# Side-chain swaps in a nanobody against a bacterial glycosyltransferase 2-like protein

The target was a bacterial glycosyltransferase 2-like domain-containing protein.

Target sequence: MRVGLVEPKISIIIPVYNVERYLRECLDSVVNQTLKDIEIICVNDGSTDGSPSILKDYASQDDRIVVINKKS

Starting nanobody, numbered sequentially rather than by an antibody scheme: QVQLVETGGGSVQAGDSLTLSCAASERIESLLRIGWYRQVPGKEREPVAALNIKKGRTNYADSVEGRFTISRDNAKNTMYLRMSSLKPEDTAVYYCAAAVLTETLRLEYYWGQGTQVTVSS

All structures and binding outcomes here were predicted by computation, and none was measured in an assay.

## Design 1: L107D

The binder's L107, in CDR3, rested against target I41. Swapping it for aspartate was predicted to be harmful, so the starting nanobody remained the reference, the best design so far. The variant could not be placed reliably on the target, plausibly because a charged carboxylate is costly to bury against an isoleucine.

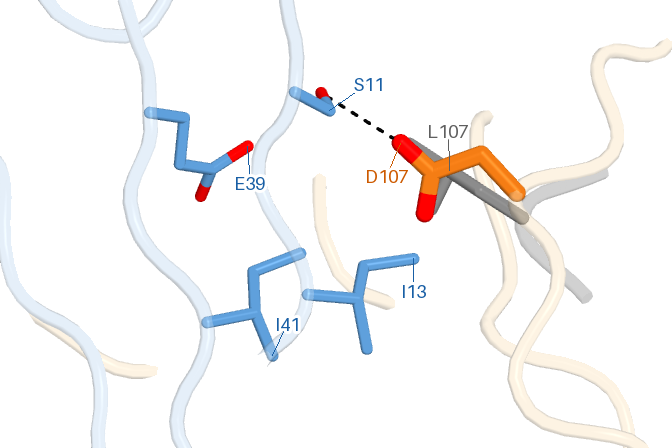
L107D, with the old side chain in gray, the new one in orange and target S11, I13, E39 and I41 in blue. Dashes in these pictures mark polar contacts in a single prediction; some don't hold up in repeat predictions, and the text doesn't count them.

## Design 2: N52D, R57Q and N59L

In CDR2, N52 grazed target V66, R57 formed a salt bridge with target D63, and N59 brushed target V3, G4 and L5. Together the swaps were predicted to be harmless, but brought no gain and were not kept.

D52 and Q57 made no lasting contact, while L59 lay against target V3. Binder K55 moved a backbone hydrogen bond from target A59 to D63, and binder L101 lost target I68. The salt bridge may have been dispensable, or its loss offset by the new contacts.

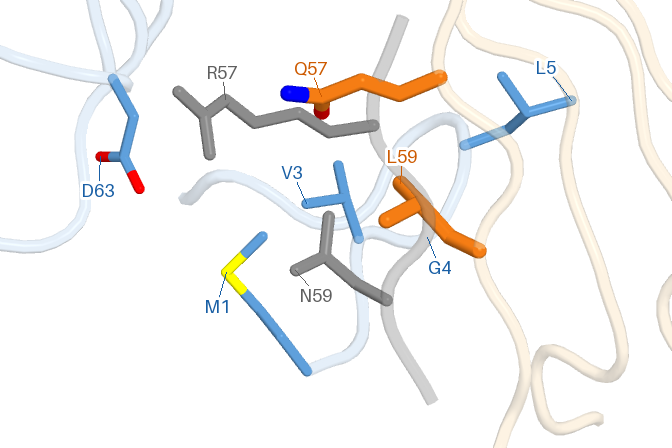
N59L and R57Q with target M1, V3, G4, L5 and D63.

## Design 3: K55M

K55, in CDR2, hydrogen-bonded to the target backbone at A59 and I65 and leaned on target D63 and V66. Methionine was predicted to be harmless, and the reference stood.

M55 gave up those bonds and nestled against target V66 and V67. Binder Y37 and R57 gained hydrogen bonds to the target backbone at V6 and A59, respectively, and binder K54 replaced L101 against target I68. These gains and losses probably balanced.

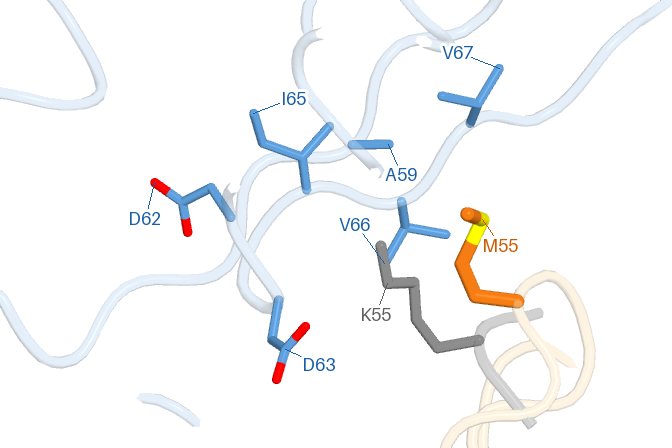
K55M with target A59, D62, D63, I65, V66 and V67.

## Design 4: N52H, R57A and L101Y

In CDR2, N52 skimmed target V66 and R57 paired with target D63, while L101 in CDR3 sat against target I13 and I68. The combination was predicted to be very harmful and was dropped.

No dependable binding pose emerged. A bulky tyrosine with a polar tip may have fitted poorly against the isoleucines, although either CDR2 swap could have contributed.

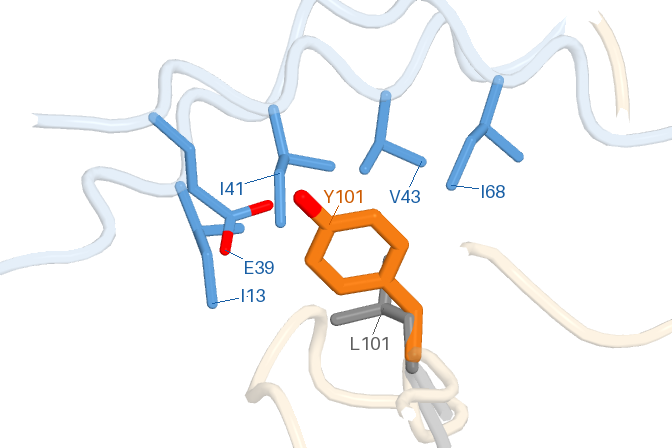
L101Y laid onto the reference pose, with target I13, E39, I41, V43 and I68.

## Design 5: E103R

E103, in CDR3, only just reached target K70. Reversing its charge was predicted to be harmless, and the reference kept its glutamate. R103 touched the same lysine just as lightly, which suggested that the pairing was too loose for charge to matter much.

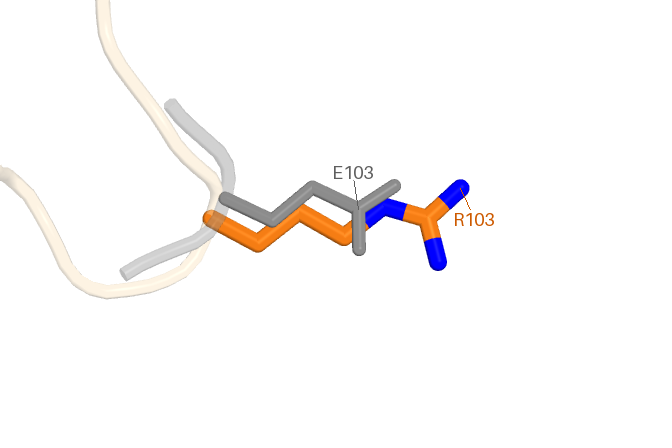
E103R, with no target residue close enough to be drawn.

## Design 6: N52I

N52, in CDR2, made only glancing contact with target V66. Isoleucine here was predicted to be helpful, and this design became the reference.

I52 still only grazed the valine, so direct contact did not explain the gain. Elsewhere, binder L32 settled against target I41 and binder Y37 lost its packing with target V6. The branched, nonpolar side chain may have subtly changed how the loops sat.

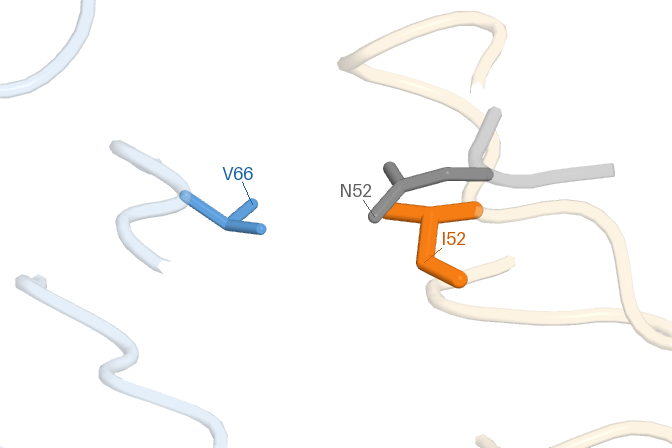
N52I with target V66.

## Design 7: K54V

K54, in CDR2, lay against target V66. The swap to valine was predicted to be harmless and was not carried forward. V54 preserved the contact, and binder K55 added a hydrogen bond to the backbone of target D62. The lysine's hydrocarbon stem probably mattered more here than its charge.

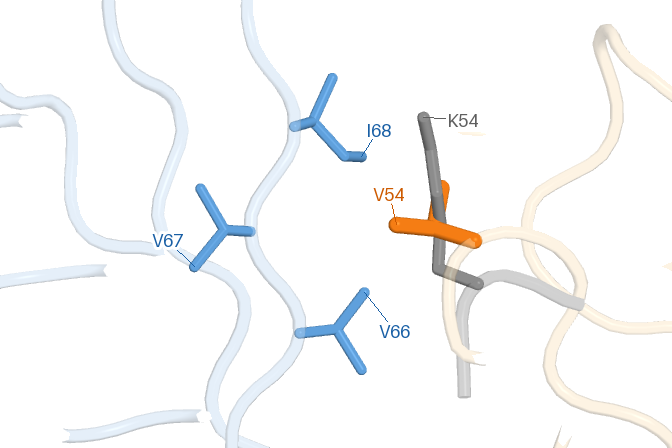
K54V with target V66, V67 and I68.

## Design 8: K55R

Binder K55 still hydrogen-bonded to the target backbone at A59 and I65 and touched target D63 and V66. Arginine was predicted to be harmless, leaving the reference unchanged. R55 reproduced all these contacts, presumably because both side chains are long, positive and able to donate hydrogen bonds to backbone carbonyls.

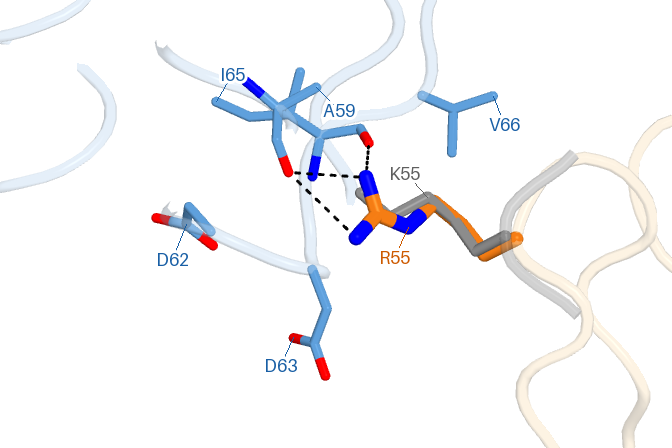
K55R with target A59, D62, D63, I65 and V66.

## Design 9: L32E

L32, in CDR1, pressed against target I41. Glutamate in its place was predicted to be severely harmful and was rejected.

The variant had no convincing placement on the target. As in design 1, an acid had replaced a leucine facing target I41. Stripping water from that charge was a likely cost, perhaps compounded by repulsion from target E39.

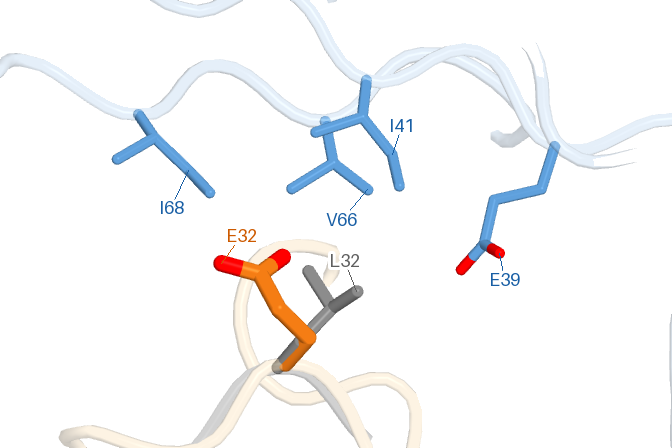
L32E laid onto the reference pose, with target E39, I41, V66 and I68.

## Design 10: G56D, R57I and Y109R

In the reference, G56 in CDR2 and Y109 in CDR3 had no stable target contact. R57, in CDR2, touched target D63 but also lay near the like charge of target R2. This set was predicted to be helpful and joined N52I in a new reference.

D56 found no steady partner, I57 still rested on target D63, and R109 formed a salt bridge with target E7. Relief of repulsion and the new charge pair were both possible reasons, but this design could not separate the swaps.

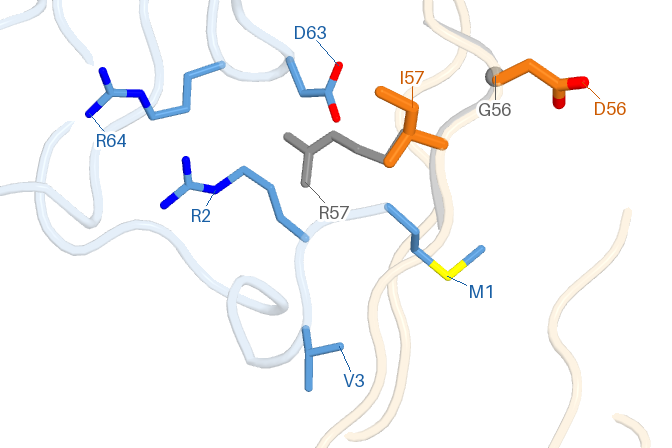
R57I and G56D with target M1, R2, V3, D63 and R64.

## Design 11: L32V, K54V and N59G

Binder L32 touched target I41, and binder K54 touched target V66. N59, in CDR2, now lay against target L5 and V6 and hydrogen-bonded to the L5 backbone. Shrinking all three was predicted to be harmless, though none of the swaps was retained.

Only light contacts remained at these positions: V32 with target E39, I41 and I68, V54 with target V66 and V67, and G59 with target V6. Binder L107 regained its packing against target I41, which may have compensated.

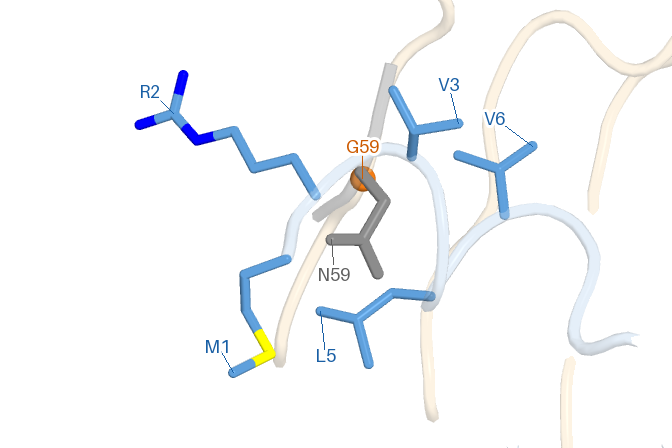
N59G with target M1, R2, V3, L5 and V6.

## Design 12: K54L

Binder K54, resting on target V66, was exchanged for leucine. The change was predicted to be harmless, and lysine stayed in the reference. L54 held the same contact, as valine had in design 7, so this position seemed to accept nonpolar surface in several shapes.

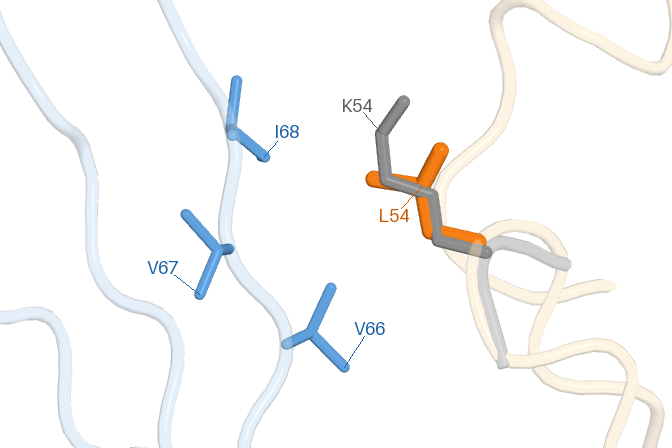
K54L with target V66, V67 and I68.

## Design 13: L31F

L31, in CDR1, had no persistent contact with the target. Enlarging it to phenylalanine was predicted to be harmless, and the reference did not change. F31 found no partner either, so the added hydrophobic surface probably had nothing to act on.

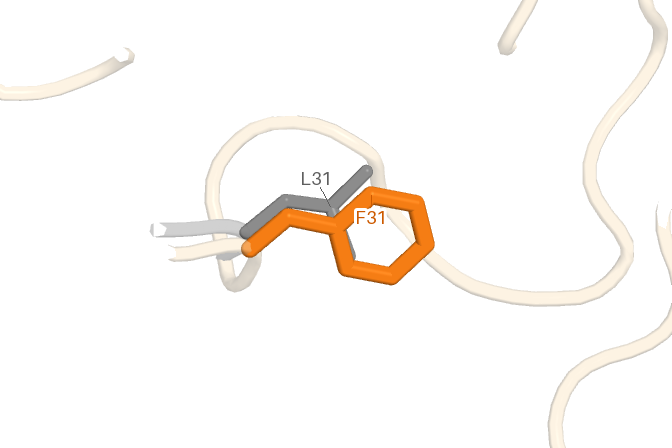
L31F, with no target residue near enough to appear.

## Design 14: R109Q

R109, in CDR3, formed the salt bridge with target E7. Glutamine was predicted to be harmless here, and arginine remained in the reference.

Q109 made no steady contact. Losing the bridge at no clear cost suggested that it was not the main source of the gain in design 10. Surface charge pairs often add little, because water competes for both partners.

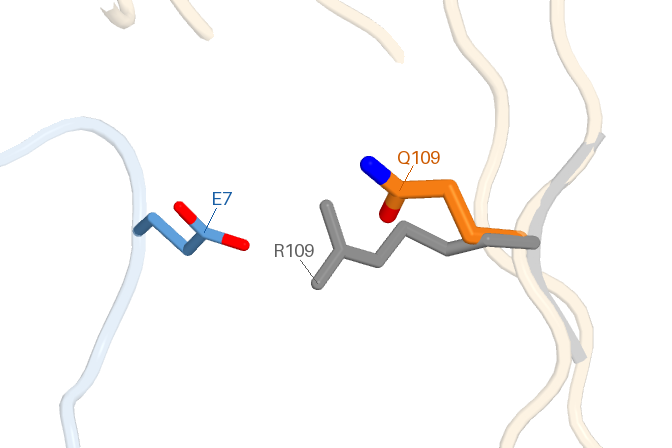
R109Q with target E7.

## Design 15: R33T, L105T and R109S

R33, in CDR1, lay against target P8 and formed a salt bridge with target E39. In CDR3, L105 touched target V43 and R109 paired with target E7. These swaps were predicted to be strongly harmful and were discarded.

The complex could not be modelled with confidence. Since position 109 had tolerated glutamine, the loss of R33, L105 or both was the likelier cause. Threonine offers neither arginine's reach and charge nor leucine's broad nonpolar surface.

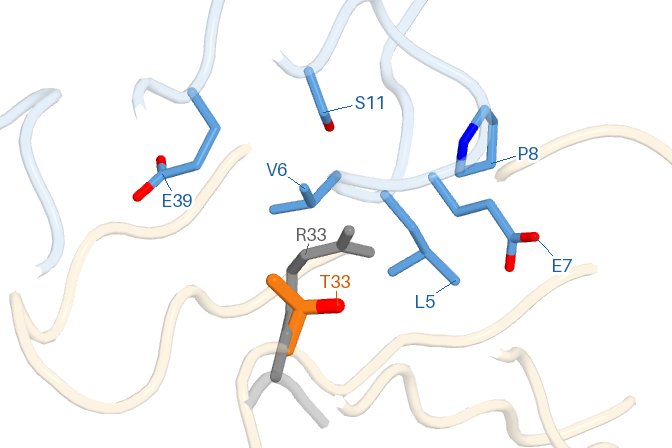
R33T with target L5, V6, E7, P8, S11 and E39.

## Design 16: L32N, A50M and N59E

Binder L32 leaned on target I41. In CDR2, A50 touched target V6, while N59 contacted target L5 and V6 and bonded to the L5 backbone. Taken together, the swaps were predicted to be harmful, and the reference held.

N32 merely brushed target I41 and I68, although binder L107 gained packing against that I41. M50 and E59 both touched target V6, but position 59 lost its hydrogen bond and packing with target L5. Glycine had also lost these in design 11 without net harm, pointing tentatively to polarity at 32, bulk at 50 or charge at 59.

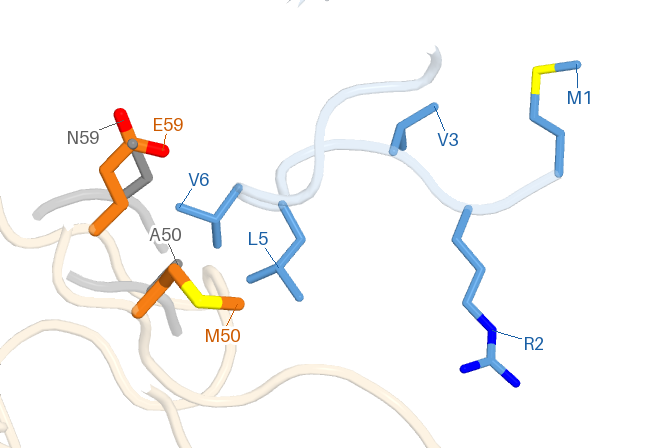
N59E and A50M with target M1, R2, V3, L5 and V6.

## Design 17: A99N

A99, in CDR3, had no consistent target contact. Asparagine at this position was predicted to be helpful, making this design the reference.

N99 made no steady contact either, while binder L32 shifted from target I41 to I68. The contacts did not account for the improvement, though an effect on the shape of CDR3 was possible.

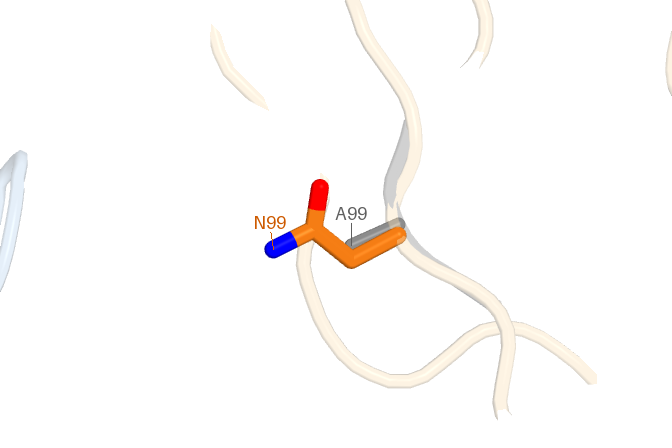
A99N, with no target residue within drawing range.

## The final design and what the target favored

Design 17 was the best overall, carrying N52I, G56D, R57I, A99N and Y109R. Its predicted binding was far better than that of the starting nanobody, and its interface was modelled with moderate confidence.

Final sequence: QVQLVETGGGSVQAGDSLTLSCAASERIESLLRIGWYRQVPGKEREPVAALIIKKDITNYADSVEGRFTISRDNAKNTMYLRMSSLKPEDTAVYYCAANVLTETLRLERYWGQGTQVTVSS

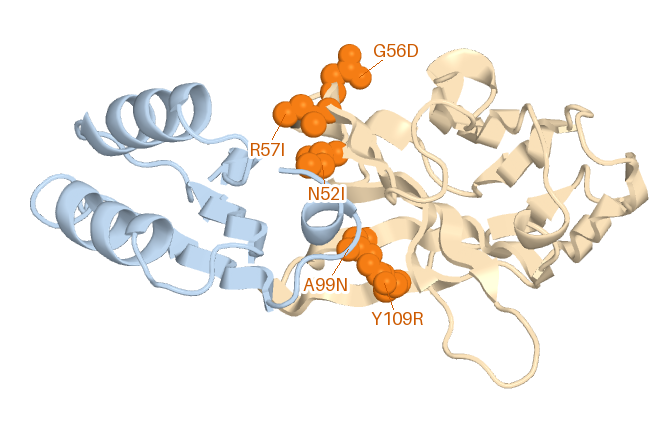
The whole final complex, with the target in pale blue, the binder in pale orange and the side chains that differ from the start as orange spheres.

The predictions favored nonpolar side chains against the target's hydrophobic strands. In the final model, binder L32 met target I68, L101 met target I13 and I68, L105 met target P15 and V43, and L107 met target I41. The binder's framework P47, with A50 and N59, covered another nonpolar patch around target L5 and V6.

Polar contacts completed the interface. Binder R33 paired with target E39 and looked worth preserving, though it was never swapped alone. Binder Y37 hydrogen-bonded to target E7, whose salt bridge with binder R109 appeared optional.

In CDR2, the predictions favored isoleucine at 52 and, as part of a combination, aspartate at 56 and an uncharged isoleucine at 57. Position 54 accepted lysine, valine or leucine, and 55 accepted the long side chains of lysine, arginine or methionine. The gains from I52 and from N99 in CDR3 showed that residues with little or no direct contact could still improve predicted binding.

The clearest changes to avoid were acidic swaps at binder positions 32 and 107. Less certainly, because they came in combinations, the predictions also argued against asparagine at 32, tyrosine at 101, and threonine at 33 or 105.